Reading an Antibody Interface on Glyoxalase I, Round by Round

The target is glyoxalase I from Gammaproteobacteria, and the sequence shown may be only one domain of it. The binder is an antibody Fv, a heavy and a light variable domain side by side. Both the structures and the outcomes below are computed, not measured, so experiments could disagree with any of them.

Target sequence: MKTSDPQENAVKKLLSELEVELRRQNLWESAPPSSHQLSSTEPFCVDTLSLPQWLQWIFIPRIKAIMDGGGVLPSNCEIAPYAEQVLPEVPEYTDRVQNLIEKIDTKLS

Starting design, heavy then light: VH: QVQLVQSGAEVKKPGASVKLSCKASGYTFTIRSANWVRQAPGQGLEWIGRINLKTGETSYAQKFQGRATLTADESTSTAYMELSSLRSEDTAVYFCARPWRQKNQGLKEYWGQGTLVTVSS VL: DIQMTQSPSSLSASVGDRVTITCRASQSMSSPLNWYQQKPGKAPKLLIYATLRLPSGVPSRFSGSGSGTDFTLTISSLQPEDFATYYCQQLGIKPRTFGQGTKVEIK

A model of the two together, with the target as the first chain:
């Protein structure tokens, strides 16, 4: 079932582009983190996951599930300030990942 | 070695506008944002706004919405801040701060030397 | 705008003391808080980013912690060069805001 919601269409496109870029940069993992890591209660799982891991295993699946279930997308999404601080620590990082995150924040503001 | 060089001190009358600049010089990678912060004499830090130099996207503290305008010229690595309808309480040192990010390194943040703006009749 | 309230507003301490400064957000926030050190006549210097990370060149006696509404800067053993004013800044909810500052003075 296709959505006609312009916001959801834009978010779907951006999430797809983000996945492509994470794969291109070798930041997309084939095996999930442990259940302990995924169970973190800290924001962004800052204690157990890198930001690329949090995007792949927590954020992207959560947003897709909301859209697939007809739910309300979150507002006031603020990943970009965190990404600006921590993405440079990731060896494979490029500015394109940051740019995509900024666009996602804008669409989920 | 990265330096942020800000424009010189300004003396303005109430009601006037001022436009300040902040240029990155020296060796730099992708410096994509600039934050503007002011400090009135004897007071704390006050965040004014931020601009992404590549996209032009801005955000402002509510207090400055409508009075502050941030612009940038990516090709010269220069950020600008214009503040309109100046009042005496706008007298402050105005700083620009720009994060620098390089692969496999933590965040480093560069601050300009500050520009004193004095608003008096 | 989210308000950031620092405690204490000022403190007196001796070299070698453990110093703790807190920053409380007016609402819960999920993402980064910075700490800045500023000496008179100088621009602020980034001391802590992402709540707990140290920039290169910042001594390990500085540490940050916290989440939600309550954040802490700790100096494990105060040194003469640490007498300064410290500011927190939240970046997790637009617009970014600073705390009012904490002045650390020699006793």
């Amino acid at each position: 079932m296709k959505t006609s919601d312009p916001q959801e269409n834009a978010v779907k496109k951006l999430l797809s582009e983000l996945e492509v870029e994470l794969r291109r940069q070798n930041l997309w993992e084939s095996a999930p983190p442990s259940s302990h890591q995924l169970s973190s209660t800290e924001p962004f799982c800052v204690d157990t996951l890198s930001l690329p891991q949090w995007l792949q295993w927590i954020f992207i699946p959560r947003i897709k599930a909301i859209m697939d279930g007809g739910g309300v997308l979150p507002s006031n999404c603020e990943i970009a300030p965190y990404a600006e601080q921590v993405l440079p620590e990731v060896p494979e990082y490029t500015d394109r990942v940051q740019n995509l995150i900024e666009k996602i924040d804008t669409k989920l503001s | 070695q990265v330096q942020l060089v800000q424009s010189g001190a300004e003396v303005k009358k109430p009601g006037a506008s001022v436009k300040l600049s902040c240029k990155a010089s020296g060796y730099t990678f992708t410096i994509r944002s600039a934050n503007w912060v002011r400090q009135a004499p004897g007071q704390g830090l006050e965040w004014i706004g931020r601009i992404n130099l590549k996209t032009g996207e801005t955000s402002y503290a509510q207090k400055f919405q409508g009075r502050a305008t941030l612009t940038a010229d990516e090709s010269t690595s220069t950020a600008y801040m214009e503040l309109s309808s100046l009042r005496s309480e706008d007298t402050a040192v105005y700083f620009c701060a720009r994060p620098w990010r390089q692969k496999n390194q933590g965040l480093k943040e560069y601050w300009g030397q500050g520009t004193l703006v004095t608003v008096s009749s | 705008d989210i308000q950031m309230t620092q405690s204490p507003s000022s403190l007196s301490a001796s070299v070698g003391d453990r110093v703790t400064i807190t920053c409380r957000a007016s609402q819960s926030m999920s993402s980064p808080l910075n700490w800045y050190q500023q000496k008179p006549g100088k621009a602020p210097k980034l001391l802590i980013y992402a709540t707990l990370r140290l920039p290169s060149g910042v001594p390990s006696r500085f540490s940050g912690s916290g989440s939600g509404t309550d954040f802490t800067l700790t100096i494990s053993s105060l040194q003469p060069e640490d007498f300064a004013t410290y500011y927190c800044q939240q970046l997790g909810i637009k617009p970014r805001t600073f705390g009012q500052g904490t002045k650390v003075e020699i006793k």

Residues are numbered straight along each chain as shown. The antibody sits on a largely helical face of the target, rich in acidic residues: E84, E102 and D95 on helices, with E78 and E89 on loops. Between them lie nonpolar and aromatic patches, notably P43, F44, P81 and Y82.

The heavy chain covers one side. In its second loop, R50 forms salt bridges with target E84 and E102, N52 hydrogen-bonds to E102, and E57 sits close to E102 while hydrogen-bonding to T106. R32 in the first loop reaches target Q98 and N99, and the third loop lies along P88, P91 and Q85. The light chain covers the other side. Its P32 rests on target Y82 and Q85, N34 and Y49 also meet Q85, R53 pairs with E89, and K94 lies over E78.

In each round, one or two edits are made to the parent sequence, the best design so far. An edit is carried forward only if the new design is predicted to bind better.

Round 1. The edit is R to E at heavy position 101, in the third heavy loop. Here's what it does to this binder: it lowers the predicted affinity, so the parent sequence stays. In the parent, R101 lies against target P88. The model gives no reliable placement for E101, so its new contacts are unknown. A likely reason is charge: glutamate brings a negative group to a surface that already holds E84 and E89.

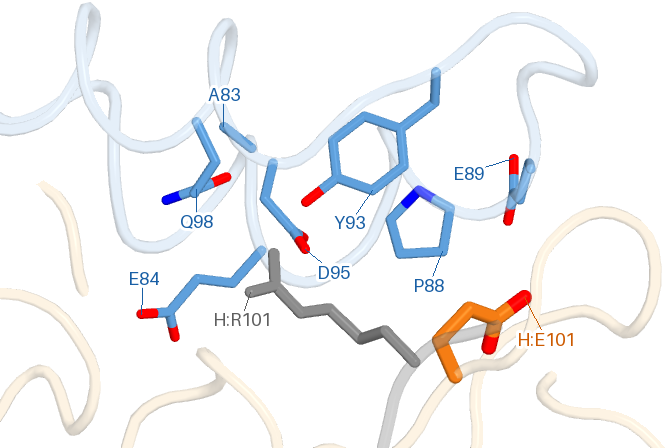
Heavy R101E, old side chain gray and new one orange, with target residues including E84, P88 and E89 in blue. Throughout, dashed lines are the polar contacts of just the one model drawn; only those that persist from model to model count as bonds in the text.

Round 2. Two edits come together: K to Y at heavy position 103, in the third heavy loop, and Y to N at light position 49, a framework residue beside the second light loop. Summary for the pair: a predicted setback, and the parent sequence stays. Heavy K103 has only a loose contact with target P91, while light Y49 lies on Q85 and hydrogen-bonds to E89. Neither new residue is placed with confidence. Asparagine lacks the tyrosine's broad ring, which may matter, but this round cannot divide the blame between the two edits.

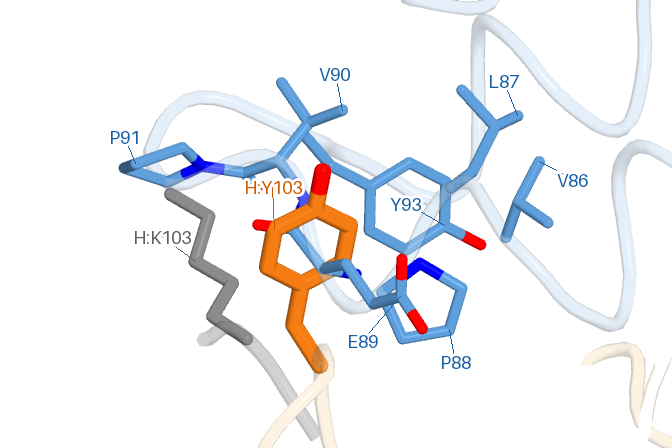
Heavy K103Y laid onto the earlier design's pose, with target residues including P88, P91 and Y93.

Round 3. Again there are two edits, both in the second heavy loop: N to H at heavy position 52 and E to I at heavy position 57. For this variant, the predicted strength of binding grows, and both edits join the parent sequence. N52 had a hydrogen bond to target E102; H52 lies against E102 instead. E57 had a hydrogen bond to T106 but also held its negative charge near that of E102; I57 rests on E102 and K103. Nearby, heavy T55 now meets N99. Removing the like charge probably helps, though the two edits are not tested apart.

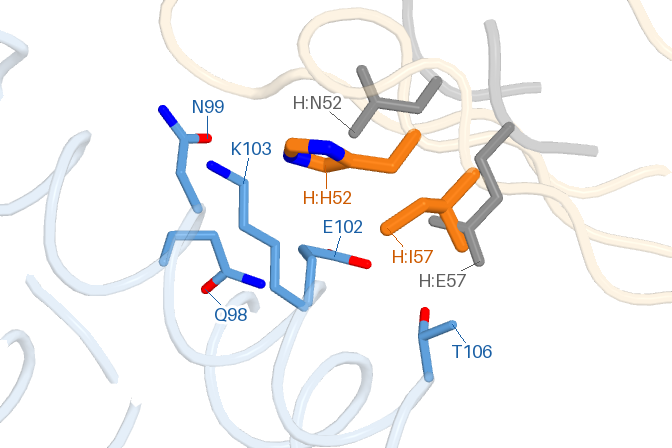
Heavy N52H and E57I, with target residues Q98, N99, E102, K103 and T106.

Round 4. The edit is I to L at heavy position 57, the residue that has just changed. Here's what it is predicted to do to this binder: it lowers affinity, and I57 stays in the parent sequence. I57 lies across target E102 and K103, whereas L57 has no dependable modelled position. Both side chains are nonpolar and similar in size, so the difference is mainly one of shape. Perhaps this spot is sensitive to where the side chain branches, but the contacts do not settle it.

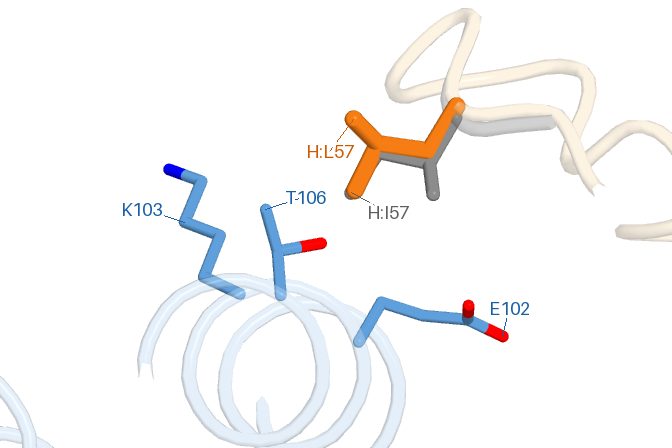
Heavy I57L, with target residues E102, K103 and T106.

Round 5. The edit is G to K at light position 92, in the third light loop. Summary for G to K: a setback, by prediction, and the parent sequence is unchanged. G92 has no side chain, and its backbone hydrogen-bonds to the backbone of target E78. The pose of K92 is uncertain, so we cannot say whether that bond survives. A positive charge should suit an acidic neighbor, so the added bulk is the likelier problem.

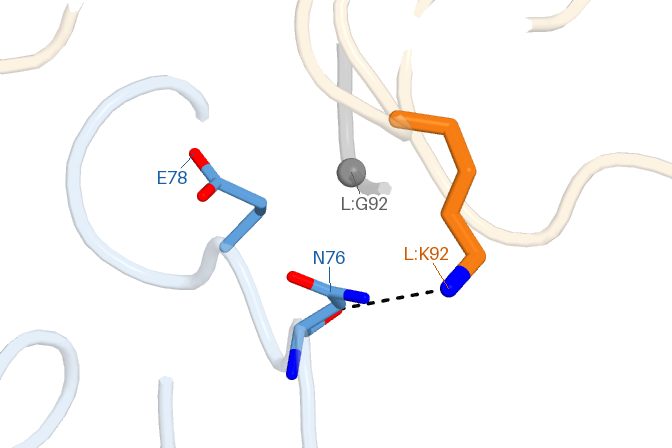
Light G92K, with target residues N76 and E78.

Round 6. The edit is S to R at light position 30, in the first light loop. For this variant, the predicted strength of binding shrinks, and S30 remains in the parent sequence. S30 makes only light contact with target P43 and F44; R30 makes equally light contact with E42 and P43. Elsewhere, heavy R101 gains contact with E84, including a hydrogen bond to its backbone. The listed contacts therefore do not explain the loss. The round is a useful caution: a new contact elsewhere does not guarantee a better design.

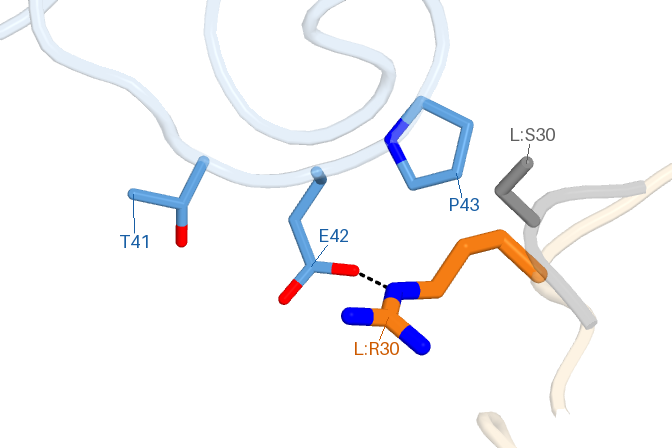
Light S30R, with the old binder laid onto the new pose and target residues T41, E42 and P43.

Round 7. Two edits: R to Q at heavy position 50, in the second heavy loop, and K to D at light position 94, in the third light loop. Here's what they do together: they lower the predicted affinity, and the parent sequence stays. Heavy R50 forms salt bridges with target E84 and E102, and light K94 lies over E78. Neither replacement has a trustworthy pose. Both edits take positive charge away from an acidic surface, which plausibly accounts for the result, though their shares cannot be separated.

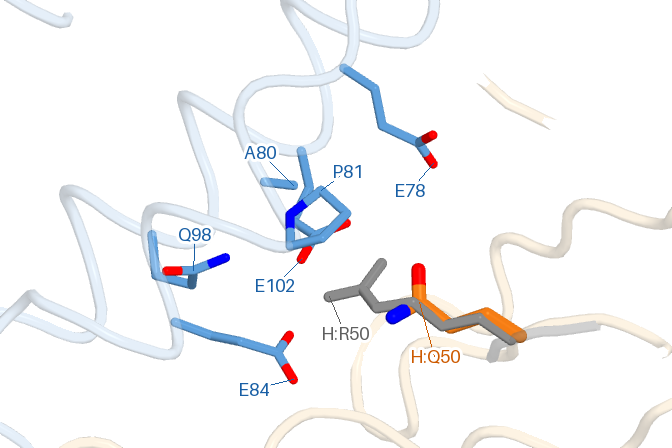
Heavy R50Q laid onto the earlier design's pose, with target residues including P81, E84 and E102.

Round 8. Two edits: K to T at heavy position 54, in the second heavy loop, and N to Y at light position 34, in the first light loop. Summary for the pair: a large predicted setback, and neither edit is kept. Heavy K54 only grazes target N99, while light N34 hydrogen-bonds to Q85. The model does not place either new residue convincingly. Tyrosine is much larger than asparagine and may crowd the space near Q85, but that remains a guess while the edits are paired.

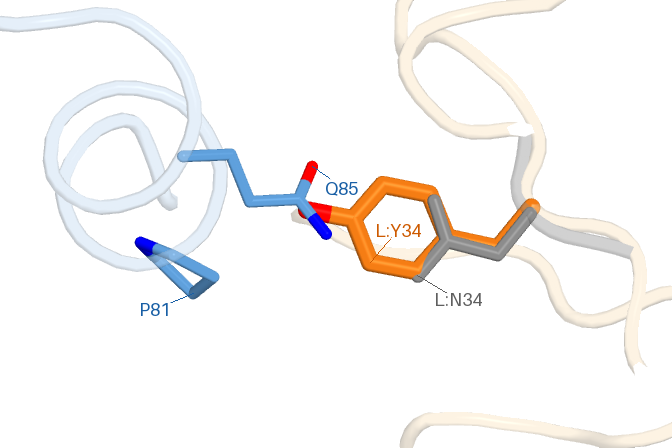
Light N34Y laid onto the earlier design's pose, with target residues P81 and Q85.

Round 9. The edit is I to L at light position 93, in the third light loop. For this variant, the predicted strength of binding persists, about the same as before, and the parent sequence keeps I93. I93 lightly touches target N76 and E78; L93 settles more firmly against N76. The two side chains are alike in size and polarity, which probably explains why so little changes.

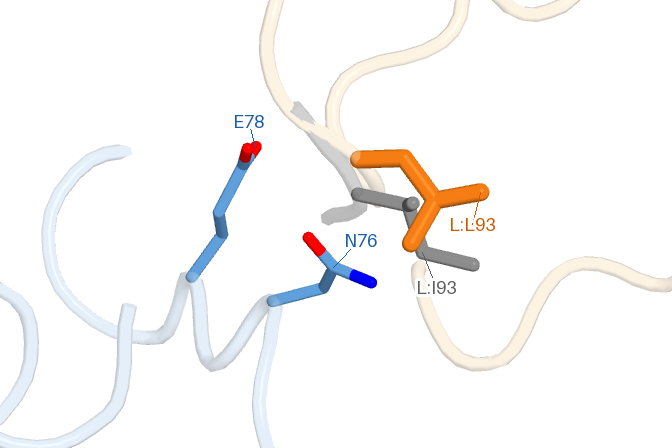
Light I93L, with target residues N76 and E78.

Round 10. The edit is Y to R at light position 49, this time on its own. Here's what it is predicted to do: it lowers affinity by a large margin, and Y49 stays. In the parent sequence, Y49 lies against target Q85. R49 has no confident placement, so its contacts cannot be compared. Arginine could in principle pair with nearby E89, yet the design suffers. The loss of the aromatic ring is a reasonable suspect.

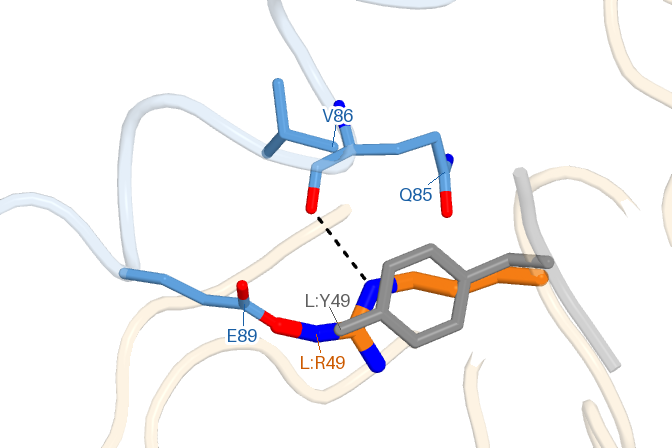
Light Y49R, with target residues Q85, V86 and E89.

Round 11. Two edits: T to H at heavy position 30 and P to Q at light position 32, each in the first loop of its chain. Summary for the pair: a large setback in the predictions, so both are dropped. Heavy T30 has slight contact with target E89 and D95. Light P32 rests on two aromatic residues, F44 and Y82. Both replacements lack a firm pose. Swapping nonpolar proline for polar glutamine beside those rings looks unfavorable, but heavy T30 changes too, so the cause stays open.

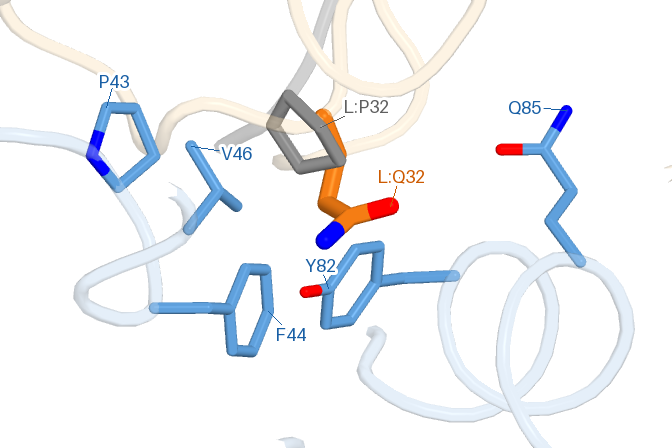
Light P32Q laid onto the earlier design's pose, with target residues including F44, Y82 and Q85.

Round 12. The edit is K to E at heavy position 54, in the second heavy loop. For this variant, the predicted strength of binding grows, and E54 enters the parent sequence. K54 only brushes target N99; E54 hydrogen-bonds to it. In the first heavy loop, R32 also comes to rest on D95. Trading a loose contact for a hydrogen bond is the likely benefit. On an acidic surface a new glutamate might seem risky, but its immediate partner here is an uncharged asparagine.

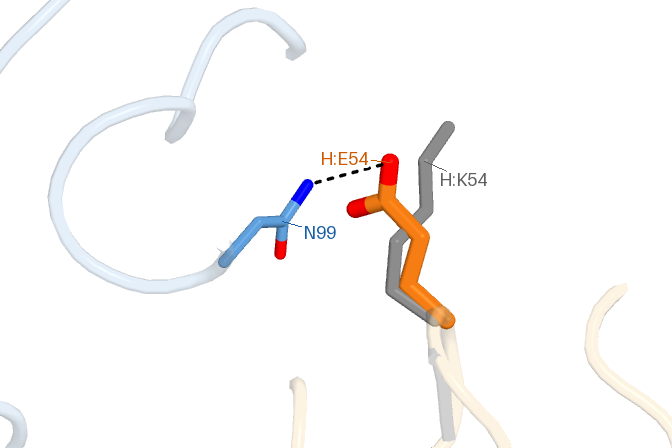
Heavy K54E, with target residue N99.

Round 13. Two edits on the light chain: S to F at position 30, in the first loop, and R to Q at position 96, in the third. Here's what they do together: they raise the predicted affinity, and both are carried forward. Their own contacts hardly change. F30, like S30, lightly touches target P43 and F44, and Q96 adds a slight contact with E78 to the one R96 had with P81. The heavy chain shifts more: S33 hydrogen-bonds through its backbone to E84, I57 reaches T106, and S59 hydrogen-bonds to E78, while R32 leaves D95. How the light-chain edits lead to this is not clear from the contacts.

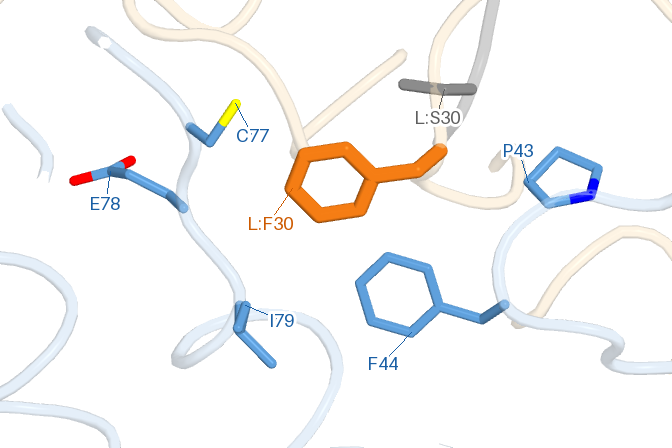
Light S30F, with target residues including P43, F44 and E78.

Round 14. The edit is F to G at light position 30, removing the side chain just introduced. Summary for F to G: a neutral change, as predicted, and the parent sequence keeps F30. G30 still lies near target P43 and F44, with contact as slight as before, and heavy R32 returns to D95. The ring seems to contribute little in this parent, probably because it has no firm contact to lose.

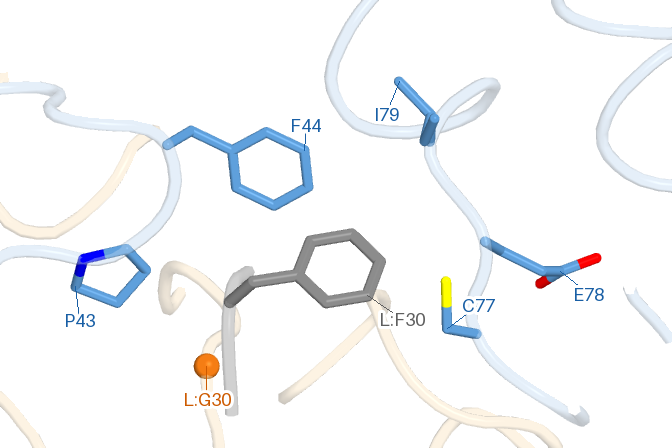
Light F30G, with target residues including P43, F44 and E78.

Round 15. Two light-chain edits: Y to L at position 49 and K to G at position 94. For this variant, the predicted strength of binding shrinks greatly, and the parent sequence stays. Y49 lies on target Q85 and hydrogen-bonds to E89; L49 keeps the first contact and loses the second. K94 bonds backbone to backbone with N76 and covers N76 and E78; G94 merely skims them. On the heavy chain, I57 loses K103 and S59 loses E78. Leucine's side chain cannot hydrogen-bond, which may be part of the cost, but the two edits remain entangled.

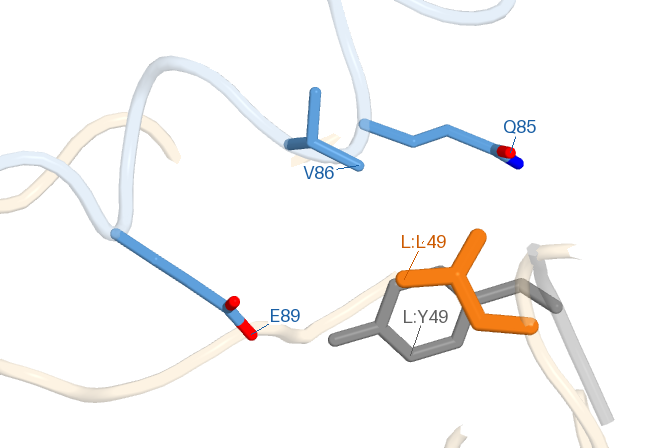
Light Y49L, with target residues Q85, V86 and E89.

Round 16. Two edits in the second heavy loop: R to Y at position 50 and T to A at position 55. Here's what they are predicted to do together: they lower affinity sharply, and neither is kept. R50 rests on target A80 and P81 and forms salt bridges with E84 and E102; Y50 keeps only a hydrogen bond to E102. T55 lies against N99, while A55 moves to E102. Heavy S33 loses its bond to E84, and I57 loses K103 and T106. Tyrosine has no positive charge to offer two glutamates, a probable cause, though T55 may contribute.

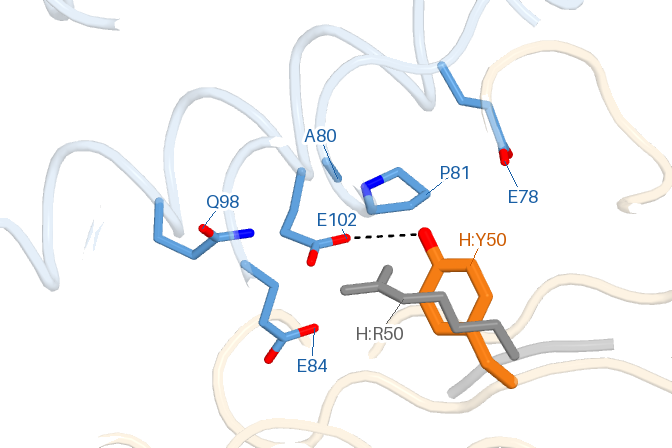
Heavy R50Y, with target residues including P81, E84 and E102.

Round 17. The edit is A to G at light position 50, in the second light loop. Summary for A to G: a predicted improvement, and G50 joins the parent sequence. A50 lies against target Y82; G50 has only faint contact with V46, Y82 and Q85. Around it, light F30 now rests on P43 and light R53 hydrogen-bonds to Y82, while heavy S59 loses its bond to E78. The smaller residue may give its neighbors room to settle, which would outweigh the contact it gives up.

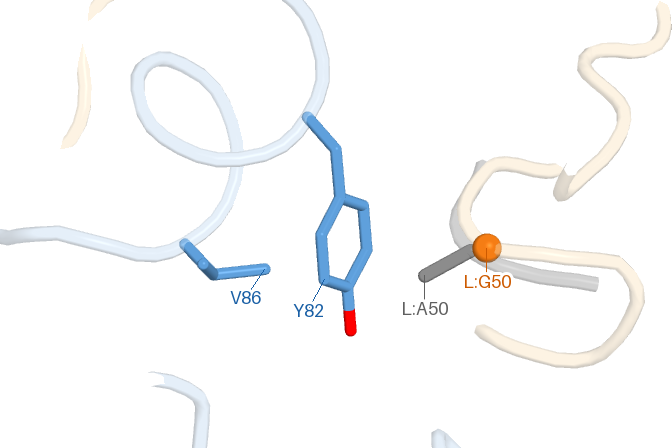
Light A50G, with target residues Y82 and V86.

The best design overall is the one from round 17. It carries N52H, K54E and E57I on the heavy chain and S30F, A50G and R96Q on the light chain, and it is predicted to bind far better than the starting design.

Final design, heavy then light: VH: QVQLVQSGAEVKKPGASVKLSCKASGYTFTIRSANWVRQAPGQGLEWIGRIHLETGITSYAQKFQGRATLTADESTSTAYMELSSLRSEDTAVYFCARPWRQKNQGLKEYWGQGTLVTVSS VL: DIQMTQSPSSLSASVGDRVTITCRASQSMFSPLNWYQQKPGKAPKLLIYGTLRLPSGVPSRFSGSGSGTDFTLTISSLQPEDFATYYCQQLGIKPQTFGQGTKVEIK

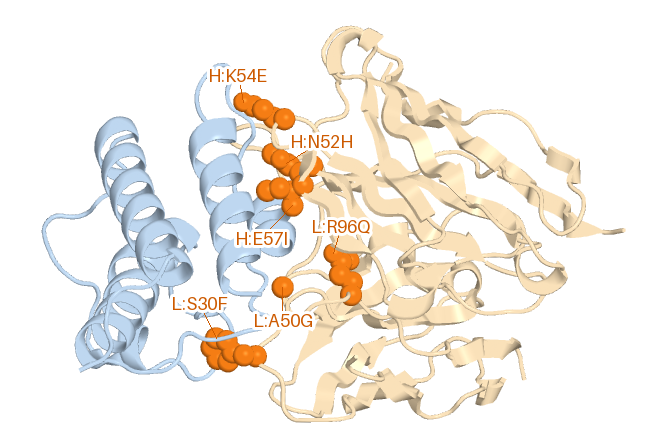
The whole final complex, target pale blue and binder pale orange, with the side chains that differ from the start as orange spheres.

What does this target want from a binder? First, the predictions favor positive charge where its glutamates cluster. Heavy R50 meets E84 and E102 in the final model, and both designs that replace it fare worse, though each carries a second edit. Light K94 near E78 follows the same pattern with the same doubt. Heavy R101, tested alone, should not become glutamate.

Second, the region around E102 favors a compact nonpolar side chain at heavy 57. Isoleucine is predicted to beat leucine there, and it arrived together with H52 in a better design than the one with E57. Negative charge is not barred everywhere: at heavy 54, glutamate suits N99 and improves on lysine.

Third, light 49 favors tyrosine, against Q85 and near E89. Arginine alone is far worse, and the designs with asparagine or leucine also lose, each alongside another edit. Light P32 against F44 and Y82, and N34 bonded to Q85, are best kept, although the evidence for each comes from paired edits.

Last, small residues have their place. Light 92 favors glycine over lysine, and light 50 favors glycine over alanine. Light 30 tolerates phenylalanine or glycine about equally but not arginine, and light 93 accepts isoleucine or leucine. The predictions therefore advise against adding bulk at light 92, removing the ring at light 49, or placing negative charge at heavy 101, and they urge caution before giving up the positive charge at heavy 50.